# A nanobody at the helix and strand edge of a bacterial acylphosphatase

The target, a bacterial acylphosphatase: MSEPKDAPARDAGDVLVTVHGRVQGVGFRESMIAAAMALGVSGWVRNRIEGSVEAVLRGTPQARQALLRWSQRGPAAARVERVEVRPASAQESELVRDGFRRLETR

The starting nanobody: QVQLVESGGGPVEAGGSLRLSCAASGRDFSRYTVAWFRQAPGKEREFLSVLGPSGETLSIADSVKGRFTMSRDPAKITVYLQMNGLKPEDTAVYYCAATLVTSGLGPSSESIYLDWGQGTQVTVSS

A model of the two together, with the target as the first chain:
Amino acid sequence: MSEPKDAPARDAGDVLVTVHGRVQGVGFRESMIAAAMALGVSGWVRNRIEGSVEAVLRGTPQARQALLRWSQRGPAAARVERVEVRPASAQESELVRDGFRRLETR
Amino acid sequence: QVQLVESGGGPVEAGGSLRLSCAASGRDFSRYTVAWFRQAPGKEREFLSVLGPSGETLSIADSVKGRFTMSRDPAKITVYLQMNGLKPEDTAVYYCAATLVTSGLGPSSESIYLDWGQGTQVTVSS
């Protein structure tokens, strides 16, 4: 399958992904780091106080989409209910370093 | 993860109607965003329409607007594609697909759909 040809700007940059459901305390962040490394995605992941897991994904459009597909399942103990995606803000992108790392809960 | 099965395809005369069904097994299907795509011989797969978990149409391709309508049964275990005014160029394999992604550009992009059916053939004769 192919994506729309005329949407390169939306696929060119970092995205913020918010995963809702039973996603904290189930190894989600650790598993996401492993998946990101295997897929060549840079970025970060953290728990939110309200109960979600959020992450910034940097990489090729294909690599980002593969990790997004993975996040709909997560680790075996997770129960994902909904995934939201938007462009990352400048502040969110500034937190990206080499690799894919855990940030503190906020 | 859900397992999806399309049905309702078959031969139909131009100008006719068909209703395709997408039935799911596995996790609670009612939470999923569900889309229909089609692929004609020798062509790229084409997005048609996508229905949100609440039963609202989130997007529909211009090529089928006014002719195709999605709906969801009251128990939310089956999703339908009603196709009216069928034309020979609607001949294709029709696929349903499901995702937990609810926002962003994603609903019309096939890359976010985790679960896909095997497809059902629609053949429109002139």

The site lay where a target helix, carrying Q65, L68, R69, Q72 and R73, ran beside a strand spanning R79 to V85. The binder engaged it mainly through CDR3, with R27 and R31 of CDR1 near the strand.

Numbering is sequential along each chain, without an antibody scheme. Substitutions were all in the binder, each mutant being built on the best design so far, the incumbent. Structures and outcomes alike were model predictions, and experiments might disagree.

## CDR3 between strand and helix

For G104T/I112V, the model expected binding to fall sharply. T104 only grazed the target, while V112 lost the backbone hydrogen bond that isoleucine had made to target Q72. The binder shifted, gaining a backbone bond from T102 to target V85 but losing R27's bond to target V80.

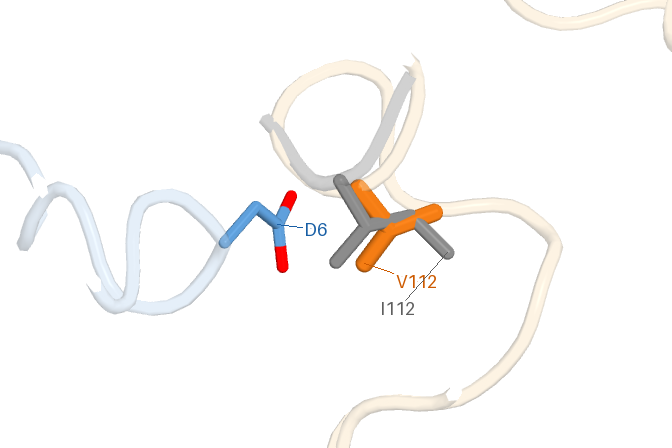
I112V near target D6, with the old binder laid onto the new pose; old side chains are gray, new ones orange and target residues blue. These views use one predicted model apiece and draw its polar contacts as dashes; the description keeps to bonds found in a majority of the models.

With L105Y, the complex was predicted to form more readily, and this mutant became the incumbent. Leucine had made no lasting contact. Tyrosine packed against target R10, V15, V85 and P87 and hydrogen-bonded to the R10 backbone, suggesting that a large ring with a polar tip suited this partly greasy surface.

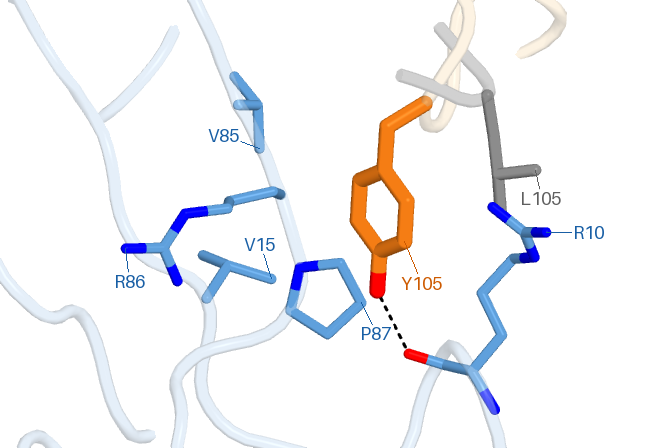
L105Y with target R10, V15, V85, R86 and P87.

The modeled complex suggested that S111G/L114A tightened binding greatly, and both substitutions were carried forward. G111 gave up serine's hydrogen bond to target Q65 but kept its backbone bond to R69. A114 still packed on target R69 and Q72 and added a backbone bond to R73. As the binder shifted, S103 paired with the target V85 backbone and Y105 reached Q65. Smaller side chains may have let the loop settle closer, though neither substitution was tested alone.

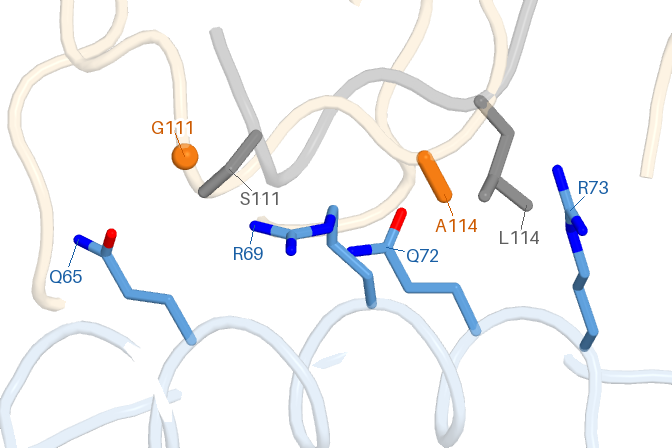
S111G/L114A with target Q65, R69, Q72 and R73.

The L100Y/G111N mutant was dropped, with far weaker predicted binding. L100 had packed on target V80 and E81, its backbone bonding to Q72 and V83, and G111 had bonded to R69. The model found no reliable placement for the mutant, so crowding by the larger side chains remained a guess.

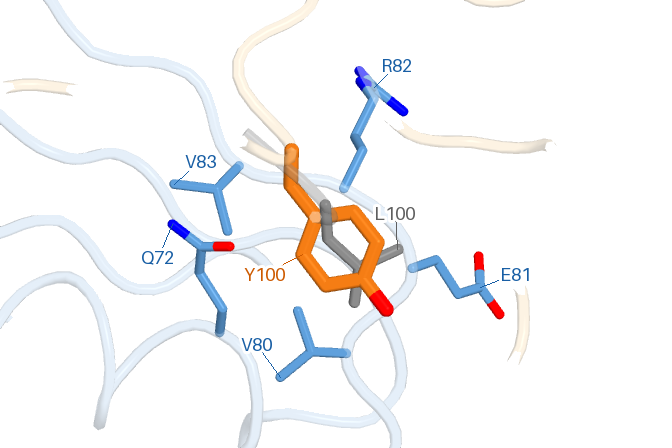
L100Y with target Q72, V80, E81, R82 and V83.

## The middle and return of the loop

The short version for I112E: likely worse binding. Glutamate kept the backbone bond to target Q72, but the binder moved, S103 lost its bonds to target V85, and Y105 left Q65. Isoleucine may have helped shape the loop in a way that a charged side chain could not.

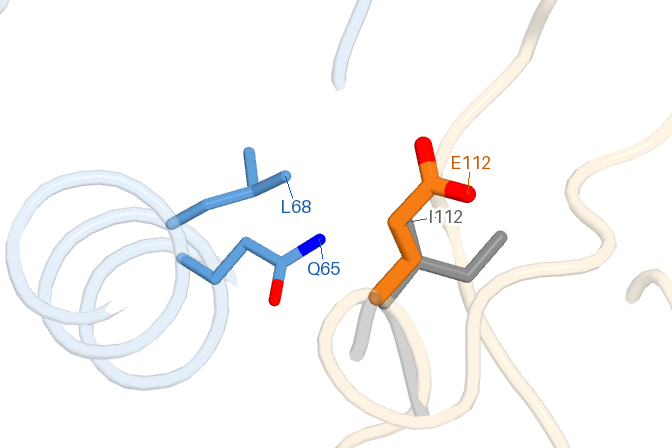
I112E with target Q65 and L68.

With P107K, predicted binding came out about equal to the incumbent's, and proline stayed. Neither residue made a persistent target contact, which may explain the tolerance. Binder S103 lost a hydrogen bond to the target V85 backbone at no evident cost.

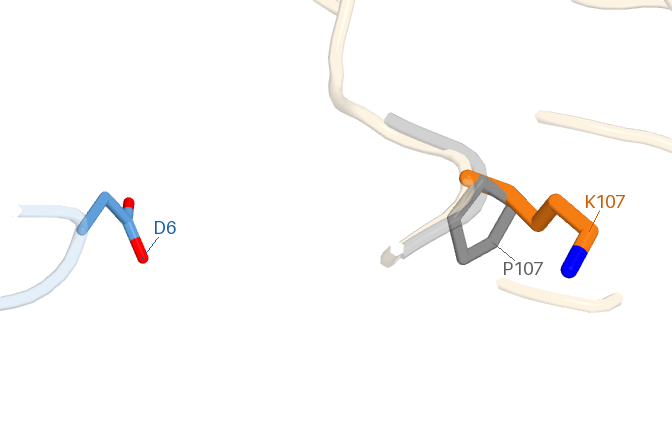
P107K near target D6.

## Along the target's strand

For L100S/Y105R, the model expected a steep fall in binding and could not place the binder reliably. Serine removed most of the side chain that had covered target V80 and E81. Arginine put a charge where tyrosine had packed on target Q65, L68 and V85. Either loss of nonpolar packing could have mattered.

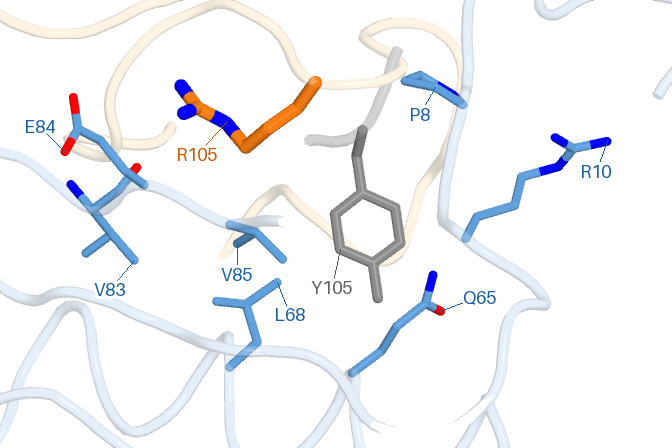
Y105R, laid onto the earlier design's pose, with target P8, R10, Q65, L68, V83, E84 and V85.

Given T99L/T102Y, the complex was predicted to form far less readily, and no dependable arrangement emerged. Binder T99 had hydrogen-bonded to target Q72, while T102 had packed on R82 and bonded to the V83 backbone. Leucine has no hydroxyl and tyrosine holds its own much farther out, so probably neither could stand in for threonine.

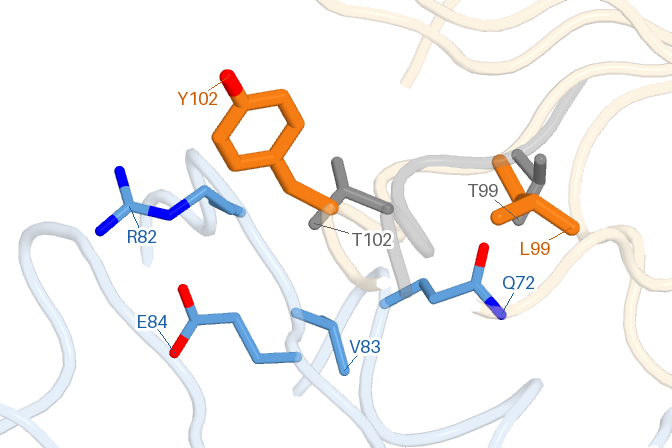
T99L/T102Y with target Q72, R82, V83 and E84.

The modeled complex suggested that Y113W loosened binding greatly. Both rings merely brushed target R69, so direct contacts did not explain the result. Farther away, binder T102 and S103 lost hydrogen bonds to the strand and Y105 left target Q65, hinting that the larger ring disturbed the loop.

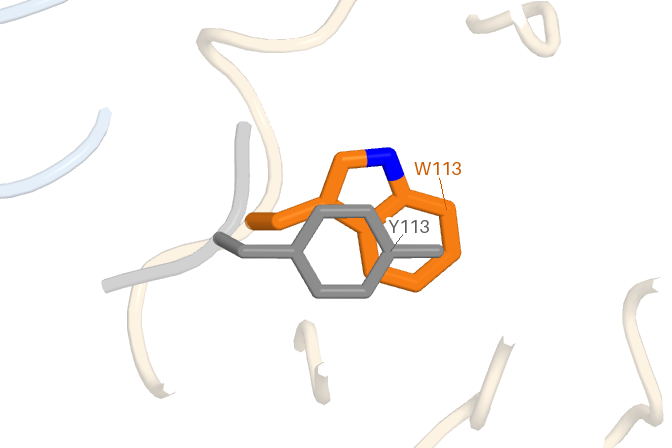
Y113W, with no target residue close enough to be drawn.

The L100P/P107F mutant was set aside, predicted to bind much more weakly. P100 kept the backbone pairing with target V83 but lost the bond to Q72, consistent with proline's missing amide hydrogen. Its packing moved from V80 and E81 to Q72, R82 and V83. In the shifted complex, F107 gained a backbone bond to target D6, while binder V101 lost touch with L68.

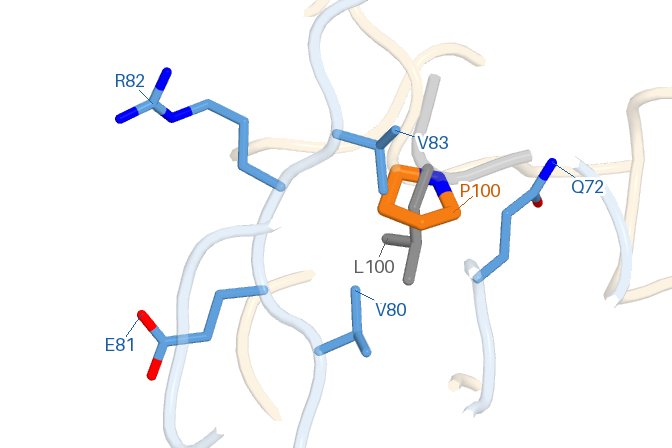
L100P with target Q72, V80, E81, R82 and V83.

## CDR1 and the surface around L68 and V85

In brief, R31M/Y105T likely bound far worse. Binder R31 had rested against target E81, and methionine removed its complementary charge. Threonine was probably too short to span target Q65, L68 and V85 as tyrosine had. With no trustworthy model of the complex, these effects could not be separated.

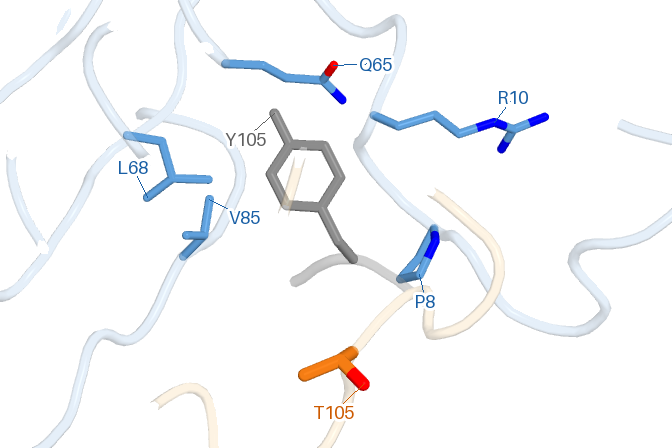
Y105T, laid onto the earlier design's pose, with target P8, R10, Q65, L68 and V85.

With V101Y/G104Y, predicted binding came out weaker than the incumbent's. Y101 kept valine's packing on target L68, Q72 and V83 and added V85. Y104 spread over target P8, D11, V15 and V85 through P87, hydrogen-bonding to D11. However, the binder shifted, and positions 100, 102 and 104 lost backbone pairing with the strand. The new packing apparently could not repay that loss.

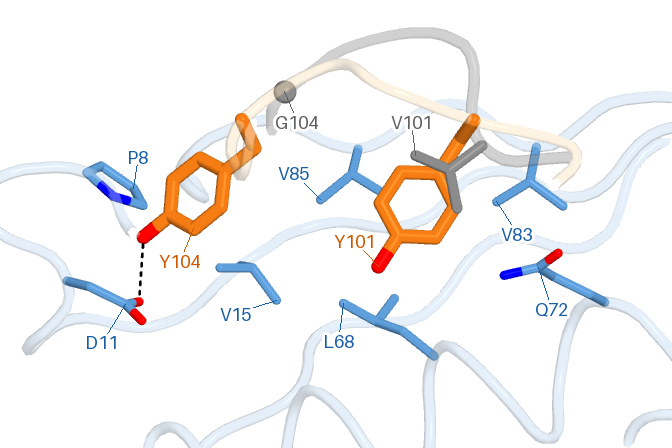
V101Y/G104Y with target P8, D11, V15, L68, Q72, V83 and V85.

For S59N/V101H, the model expected binding to drop substantially. Position 59, in CDR2, made no lasting contact before or after. H101 touched target V85 but gave up valine's packing on L68, Q72 and V83. A polar ring plausibly suited that largely hydrophobic spot poorly, though histidine was not tested alone.

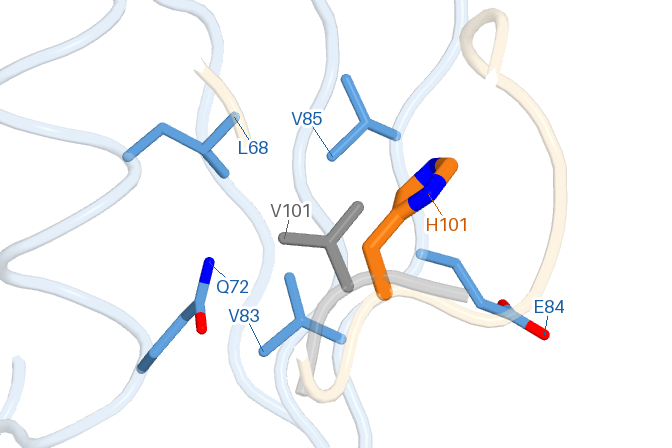
V101H with target L68, Q72, V83, E84 and V85.

## Side chains on the strand and helix faces

With L100F, the complex was predicted to form much less readily. Phenylalanine kept leucine's backbone bonds and packing, and also reached target Q72 and R82. Elsewhere, binder S103 lost a bond to target V85 and S109 gained one to Q65. These modest changes did not explain so large a penalty, although the ring may have fitted awkwardly.

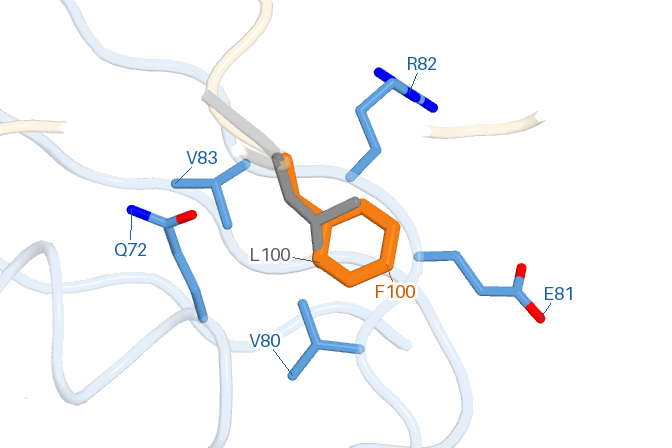
L100F with target Q72, V80, E81, R82 and V83.

The modeled complex suggested that Y105T/A114G weakened binding severely. T105 only skimmed target V85. G114 lost alanine's backbone bond to target R73 and hardly met R69 or Q72. The binder shifted, and T102 and S103 lost bonds to the strand. Both replacements may have been too small to support the loop.

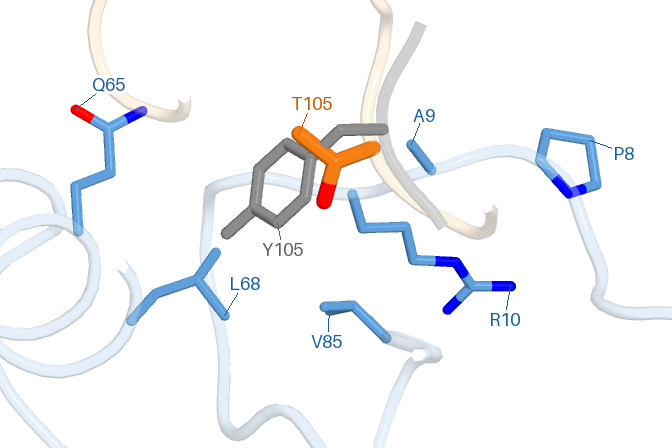
Y105T with target P8, A9, R10, Q65, L68 and V85.

The T102I/S103I mutant was passed over for weaker predicted binding. Both isoleucines kept their backbone pairing and packed on target E84, but the side-chain hydrogen bonds to the V83 and V85 backbone were gone. Small hydroxyl-bearing residues seemed better suited to this polar strand edge.

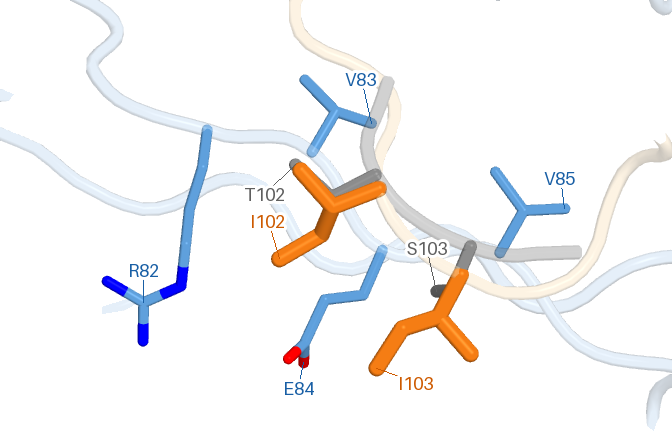
T102I/S103I with target R82, V83, E84 and V85.

The short version for T102F/G111D: likely much worse binding. D111 formed a salt bridge with target R69 and packed on Q65. F102 paired with the target V83 and V85 backbone but lost threonine's hydroxyl bond and R82 packing. The binder shifted and S103 let go of V85, so the new charge pair may have come with a poorer overall fit.

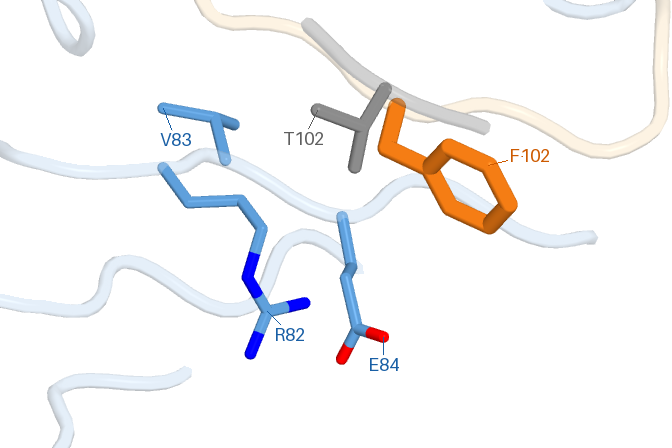
T102F with target R82, V83 and E84.

With Y105L, predicted binding came out below the incumbent's. The restored leucine packed only on target V85, leaving Q65 and L68, while binder V101 lost its contact with Q72. This reversal supported the idea that tyrosine's reach mattered.

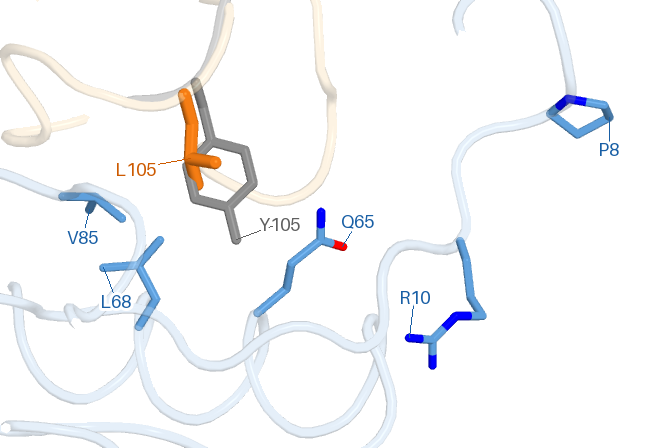
Y105L with target P8, R10, Q65, L68 and V85.

## What the target wanted

The best design carried L105Y/S111G/L114A and was predicted to bind far better than the start, with a confidently modeled interface.

Its sequence: QVQLVESGGGPVEAGGSLRLSCAASGRDFSRYTVAWFRQAPGKEREFLSVLGPSGETLSIADSVKGRFTMSRDPAKITVYLQMNGLKPEDTAVYYCAATLVTSGYGPSSEGIYADWGQGTQVTVSS

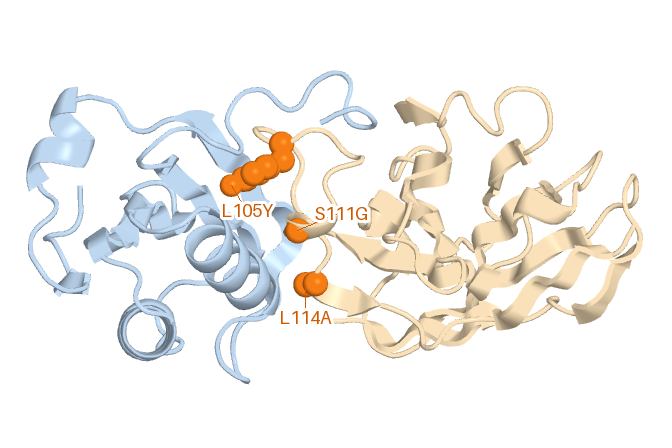
The final complex, with the target pale blue, the binder pale orange and side chains that differ from the start as orange spheres.

The predictions favored a CDR3 that paired with the target's strand, through binder L100 and T102 at V83, and S103 and G104 at V85. They preferred leucine at 100, compact hydrophobic valine at 101, small hydroxyl-bearing residues at 102 and 103, and a tyrosine at 105 spanning target Q65, L68 and V85.

Along the helix, they favored binder G111 and A114 together, bonding through their backbones to target R69 and R73. Binder T99 and I112 held target Q72, while Q1 and D115 met R73, the latter through a salt bridge.

The predictions argued against an aromatic ring at 100, a shorter side chain at 105, glutamate at 112 and tryptophan at 113. Bulk at 101 to 104 also fared poorly, though it was only tested in paired substitutions. Above all, they disfavored trading the strand's hydrogen bonds for extra packing.